The target was a DUF1330 domain-containing protein from Micrococcaceae.

Target sequence: MSAYVVVALEVNEEEQFAEYVEKVADSFGLYSVDVLASSSELEMIEGVAPSERIVILRFESPERARSWYSSPEYQRALPLRHAAADTKFMVTVKGLALA

Starting nanobody, numbered sequentially along the chain: QVQLVESGGGLVQPGGSLRLSCVASGFNRYIDPLYVDGWFRQAPGKEREGLSRINVRDGSVTSYSDSVKGRFTISRDNAKNTVYLQMNSLKPEDTAVYYCARALSFSKRRDGFRYWGQGTQVTVSS

Here is the predicted structure of the unmutated complex.
Amino acid sequence: MSAYVVVALEVNEEEQFAEYVEKVADSFGLYSVDVLASSSELEMIEGVAPSERIVILRFESPERARSWYSSPEYQRALPLRHAAADTKFMVTVKGLALA
Amino acid sequence: QVQLVESGGGLVQPGGSLRLSCVASGFNRYIDPLYVDGWFRQAPGKEREGLSRINVRDGSVTSYSDSVKGRFTISRDNAKNTVYLQMNSLKPEDTAVYYCARALSFSKRRDGFRYWGQGTQVTVSS
């Protein structure tokens, strides 16, 4: 049903990353993106964090997440993220059906 | 075409009160939870002084400067995307141009707010 995009980032250029965040936000309403988390204040419980910052986005479906990533609106912002941050991973996780 | 617009400044006698408002418009509300709003002031010949900050997500206030603690209160109406500064027990030394500002909460820069209003004059004069 839902899908989640989880991004692990090491931000190197803070001002340019802020530009990315504000530019990518233009795509969020069009693709029903819900920003669940975007934080560098990670509390380690076990293991080693892949990066200093974790972003979690919720989409209505895996198809909506794929359409968003491929969209002109997102693709215009993408170079800003690549220039501003080292992306450790960006994955889509299919949501569970809850009882 | 994002914009912050202050209002509510003016001339007031010592001991008086004013309430400043700052309306945020043109901002994409889908990332409002990532924003921090703040009030600042700058008196002639002085550096800009941070007064207080408020998280847009939950309305939590992070601090007040010692110069205004107990006299000024920051608050928000999230439905109107508006931040307020209630100023009580005003003194001549509170005379300044007051600015609202907005930053992304993950920014590490203390004075590095990205967006600023044009300011509103507050004059406290006997």

All structures and effects on binding described here were computed predictions, not measurements.

The first trial introduced S107L into the binder's CDR3, where the serine only grazed target E14. The variant showed a gain in predicted affinity and became the baseline. L107 packed against E14, and binder F106 gained contact with target A18. The longer, nonpolar side chain probably covered helix surface that serine could scarcely reach.

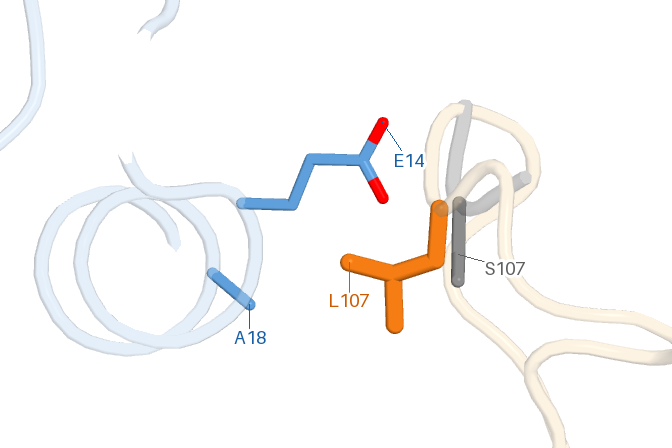
S107L beside target E14 and A18, with the old side chain gray, the new one orange and target residues blue. Only one of the repeated predictions is pictured each time, with dashes for its possible hydrogen bonds; the text goes by what most predictions agree on, which may be fewer bonds.

The second trial combined I31T in CDR1 with F106I and R114K in CDR3. I31 had rested on target V21, E22, A25 and F28, and F106 on target F17, A18, V21 and R53, while R114 formed salt bridges with target E15 and E22. With these mutations present, the binder's predicted hold loosened. T31 kept only A25, I106 only F17 and R53, and K114 only E22. Binder N28 and Y35 lost their hydrogen bonds, although binder Y30, P33 and L34 gained packing. The smaller side chains may have fitted less closely, but no single mutation could be blamed.

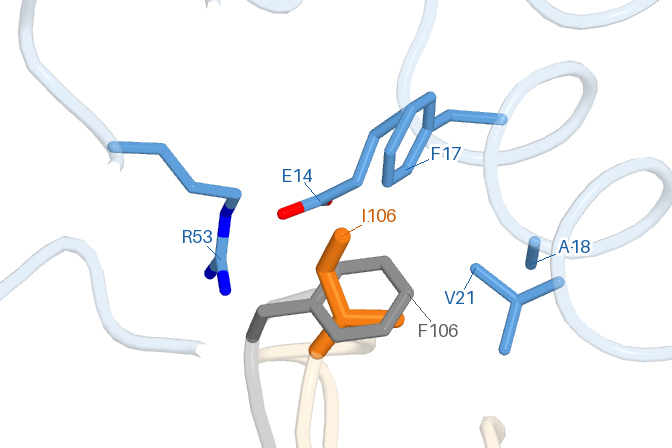
F106I beside target E14, F17, A18, V21 and R53.

The third trial, F106R, changed only the phenylalanine lying against target F17, A18, V21 and R53. The consequence was weakened predicted binding. The arginine lay against target S38 and S39 instead and made a backbone hydrogen bond to R53. Binder K108 and R109 gained contacts, but L107 left target E14. A charged side chain probably suited the nonpolar patch around F17 poorly.

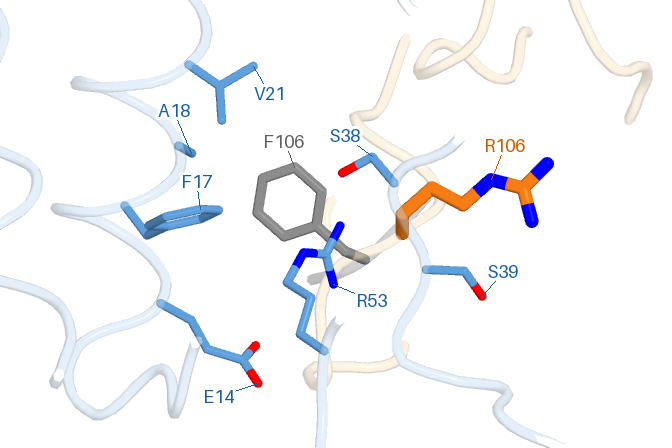
F106R with target F17, A18, V21, S38, S39 and R53.

The fourth trial made L104M, K108H and R114K in CDR3. L104 had touched target A18 and E22, K108 had met target E14 through packing and a backbone hydrogen bond, and R114 had paired with target E15 and E22. Following these mutations, predicted binding was enhanced, and all three entered the baseline. M104 additionally reached target V21, H108 made no lasting contact, and K114 kept only the E22 salt bridge. Flexible methionine may have fitted the helix well enough to offset the lost polar contacts, though its contribution was not isolated.

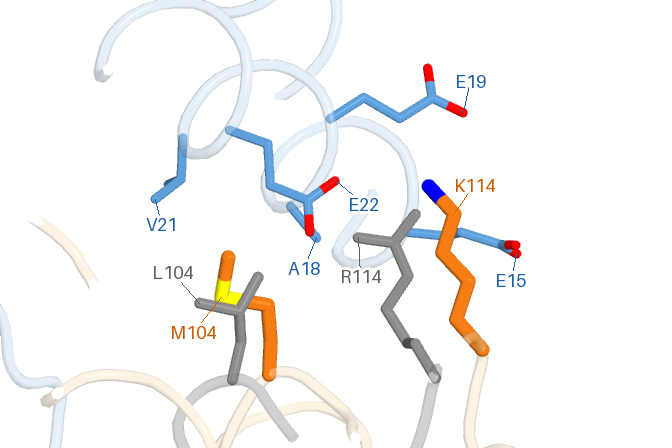
L104M and R114K beside target E15, A18, E19, V21 and E22.

In the fifth trial, Y35H replaced a CDR1 tyrosine that was hydrogen-bonded to target E22. The variant lost predicted affinity and was set aside. Histidine had no stable contact with the target, probably because it was too short to reach the carboxylate.

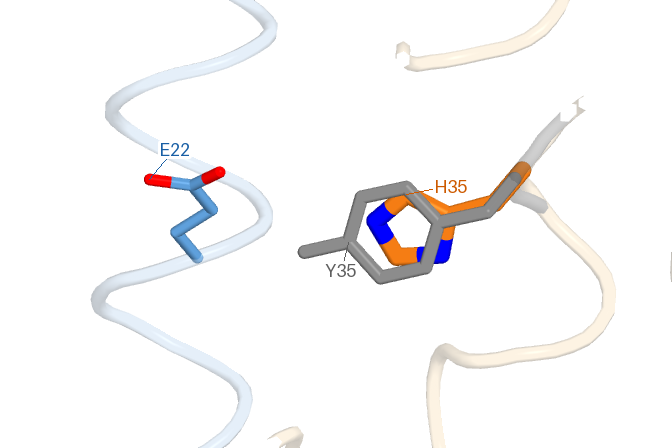
Y35H beside target E22.

The sixth trial tested I31T alone, at the isoleucine that touched target V21, E22, A25 and F28. With threonine present, the binder's modelled grip loosened. Only the V21 contact survived, suggesting that a smaller, more polar residue could not span this largely hydrophobic stretch of helix.

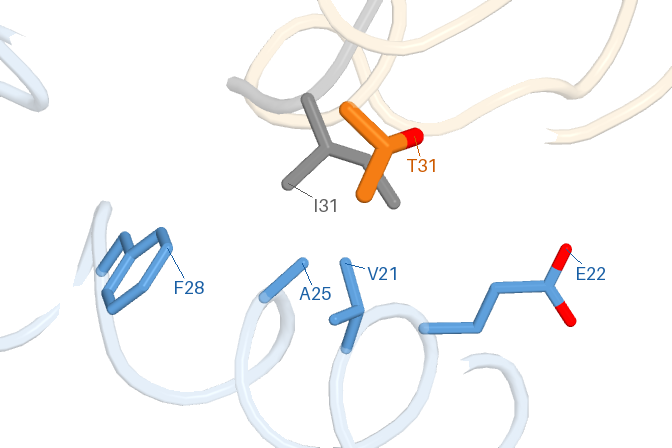
I31T beside target V21, E22, A25 and F28.

The seventh trial, F106Y, added a hydroxyl to a ring that now lay against target E14, F17 and A18. The result was greatly weakened predicted binding. Tyrosine touched target E14 and R53 and hydrogen-bonded to the A18 backbone, but left F17. Binder M104 also lost target A18, and binder L107 lost target E15. Accommodating the hydroxyl apparently cost more in surrounding packing than the new bond returned.

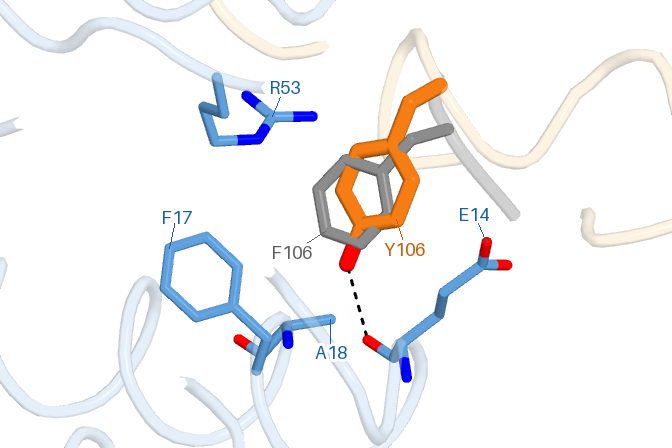
F106Y beside target E14, F17, A18 and R53.

In the eighth trial, F106N exchanged the same ring, with its contacts to target E14, F17 and A18, for a small amide. Following this mutation, computed binding was sharply reduced. The binder shifted, N106 made backbone hydrogen bonds to target S40 and R53, and binder L107 came away from target E14 and E15. The phenyl ring thus seemed to help seat CDR3 on the helix.

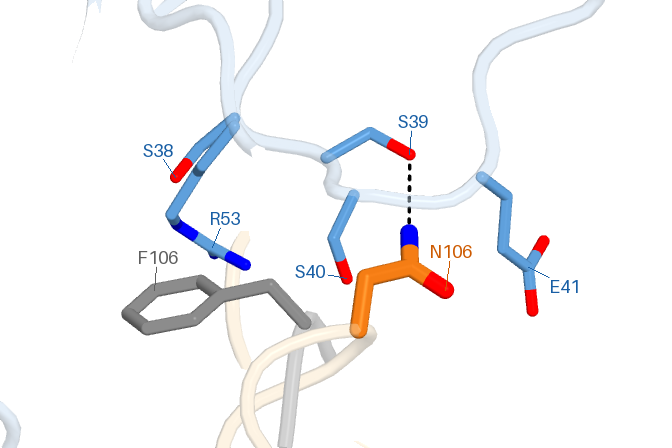
F106N near target S38, S39, S40, E41 and R53, with the old binder laid onto the new pose.

The ninth trial combined M104L, L107A and R110Y in CDR3. M104 had touched target A18, V21 and E22, L107 had covered target E14 and E15, and R110 had formed a salt bridge with E14. This variant showed a large loss of predicted affinity. L104 kept the same partners, whereas A107 only brushed E14 and Y110 had no persistent contact. Reduced packing at position 107 was a plausible cause, but the mutations' effects could not be separated.

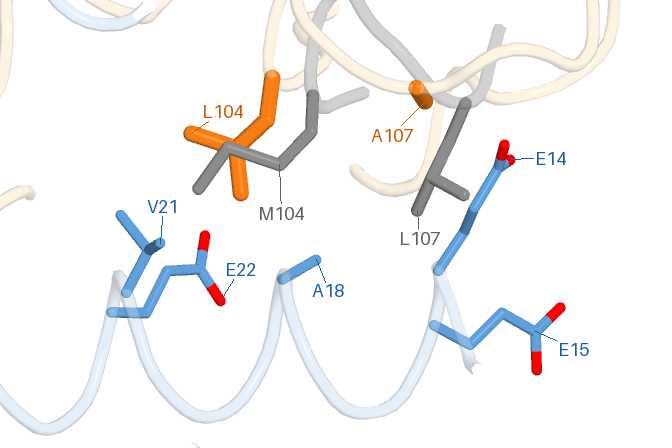
M104L and L107A beside target E14, E15, A18, V21 and E22.

The tenth trial, Y35R, replaced the binder tyrosine that donated a hydrogen bond to target E22. With arginine present, the predicted hold stayed about the same, and the baseline kept tyrosine. R35 formed a salt bridge with E22, while binder K114 lost its own and L107 lost target E15. The new ion pair appeared to substitute for an existing one without adding to it.

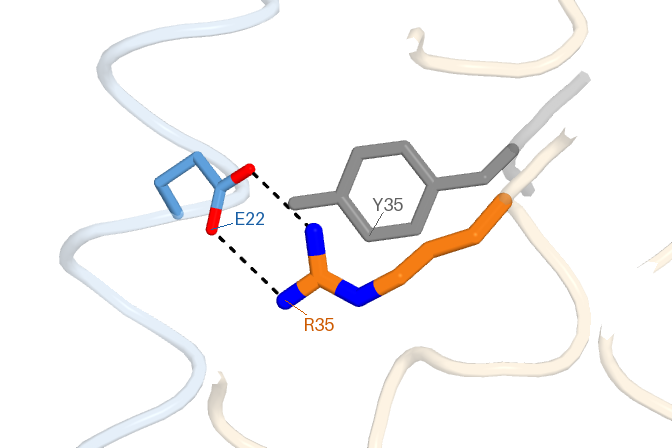
Y35R beside target E22.

The eleventh trial made R110N, at the CDR3 arginine paired with target E14. Predicted binding was essentially preserved, and the baseline was unchanged. N110 made no steady contact, so the salt bridge had probably contributed little, as is common for ion pairs exposed to water.

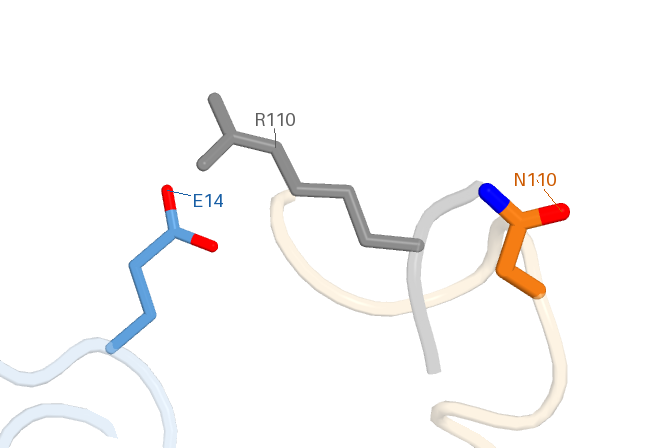
R110N near target E14.

In the twelfth trial, N28F replaced a CDR1 asparagine that touched target A25 and hydrogen-bonded to its backbone. Following the mutation, modelled binding was greatly reduced. The phenylalanine lay against target A25 and D26, but the hydrogen bond was gone, and binder I31 lost target V21. The small amide had probably positioned CDR1 in a way that a bulky ring could not.

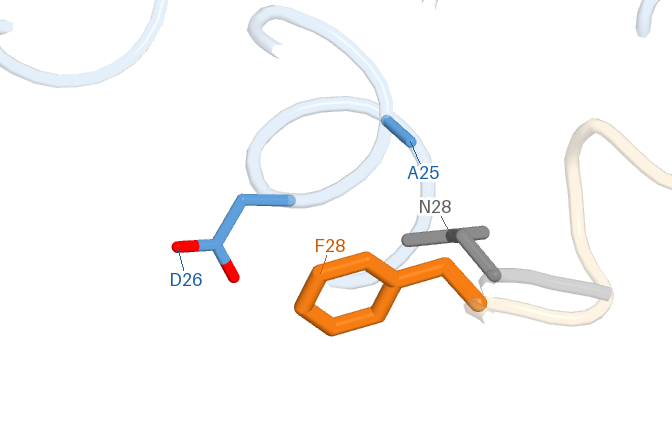
N28F beside target A25 and D26.

The thirteenth trial, Y115L, changed a CDR3 tyrosine that both packed against target E22 and hydrogen-bonded to it. The variant suffered a large drop in predicted affinity. It could not be placed reliably on the target, so its contacts were unknown. Leucine lacks both the ring and the hydroxyl, and either might have mattered.

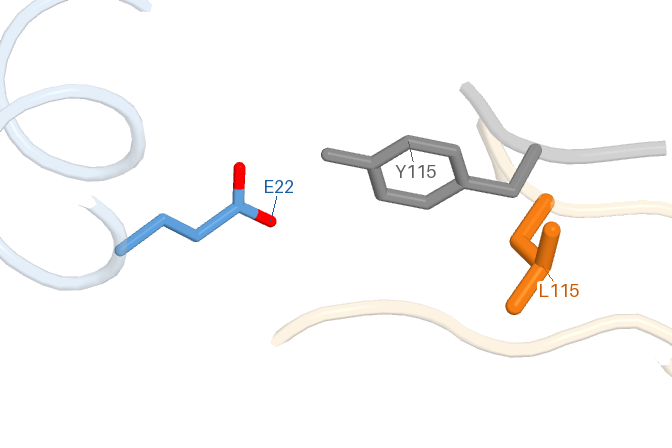
Y115L with target E22.

The fourteenth trial made L107N, where the binder's leucine lay across target E14 and E15. With asparagine present, the predicted hold loosened considerably. N107 retained only E14. Although close to leucine in size, the polar amide was probably a poor partner for the hydrocarbon portions of these glutamates.

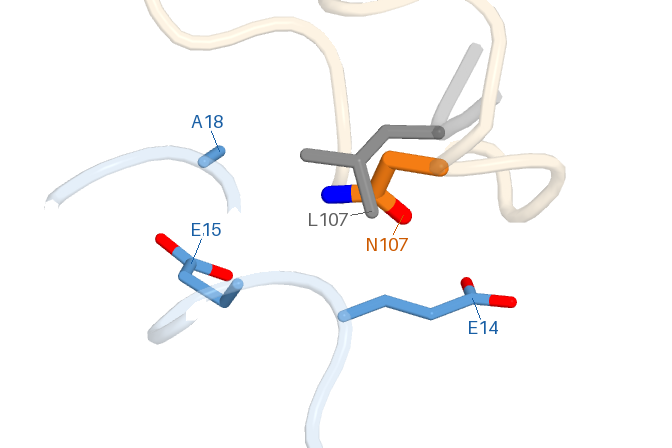
L107N beside target E14, E15 and A18.

In the fifteenth trial, L107Y put an aromatic ring in place of the same leucine over target E14 and E15. The consequence was weaker computed binding. Tyrosine touched both residues too, so the contacts did not explain the decline. The site may have preferred leucine's compact, aliphatic shape.

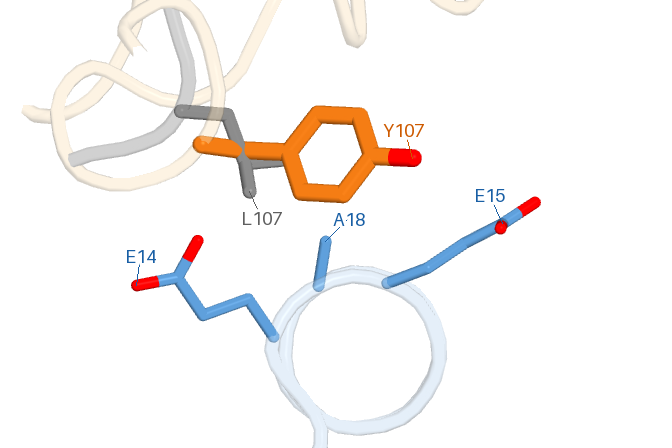
L107Y beside target E14, E15 and A18.

The sixteenth trial, D32R, reversed the charge of a CDR1 residue that had no stable contact with the target. Following this mutation, predicted binding was enhanced, and R32 joined the baseline. Arginine made no lasting contact either. One possible explanation was longer-range attraction to an acidic surface that included target E22 and D26.

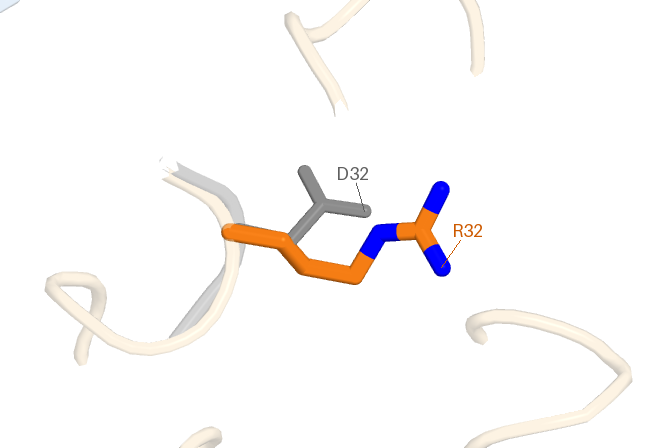
D32R, with no target residue close enough to be drawn.

The seventeenth trial applied I31T to this baseline, in which the isoleucine still touched target V21, E22, A25 and F28. The variant lost predicted affinity and was not kept. Threonine again retained only V21, suggesting that the need for nonpolar bulk persisted beside the new arginine.

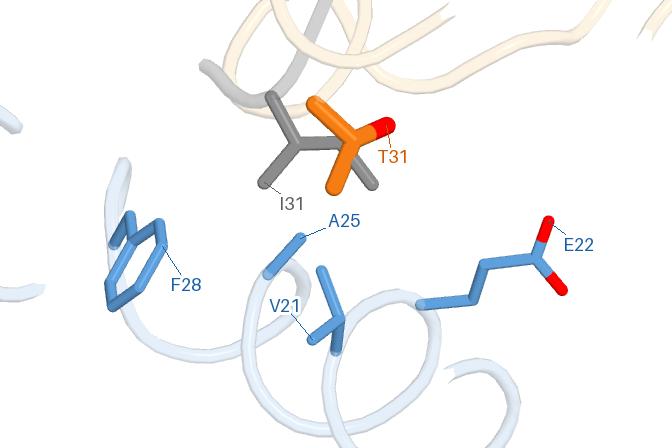
I31T with target V21, E22, A25 and F28.

The best design overall carried D32R, L104M, S107L, K108H and R114K. Its predicted binding was far better than that of the starting nanobody, although confidence in the modelled interface was only moderate.

Final sequence: QVQLVESGGGLVQPGGSLRLSCVASGFNRYIRPLYVDGWFRQAPGKEREGLSRINVRDGSVTSYSDSVKGRFTISRDNAKNTVYLQMNSLKPEDTAVYYCARAMSFLHRRDGFKYWGQGTQVTVSS

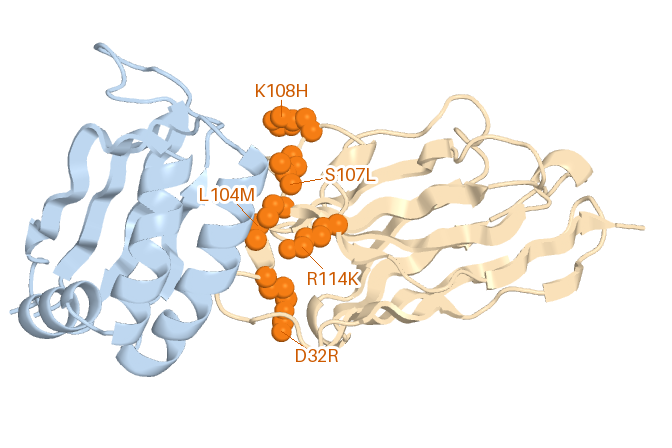
The final complex, with the target pale blue, the binder pale orange and side chains that differ from the start as orange spheres.

Taken together, the predictions favored a binder that covered the target's helical surface from E14 to G29 with closely fitting hydrophobic side chains. In CDR3 this meant phenylalanine at 106, against target F17 and A18, and leucine at 107, over target E14 and E15. Methionine at 104 reached target V21, although it was favored only as part of a combination. In CDR1, isoleucine at 31 spanned target V21 to F28, while binder Y30, which was never varied, rested on target F28 and G29.

Around this packing, the predictions favored asparagine at binder position 28 for the target's A25 backbone, and long hydrogen-bond donors for target E22: tyrosine at 115, tyrosine or arginine at 35, and a basic residue at 114. Arginine was preferred to aspartate at 32 even without direct contact, whereas the salt bridge from 110 appeared dispensable. The changes to avoid, on these predictions, were polar or charged replacements at 106, asparagine or tyrosine at 107, shorter side chains at 31, 35 or 115, and a bulky nonpolar ring at 28.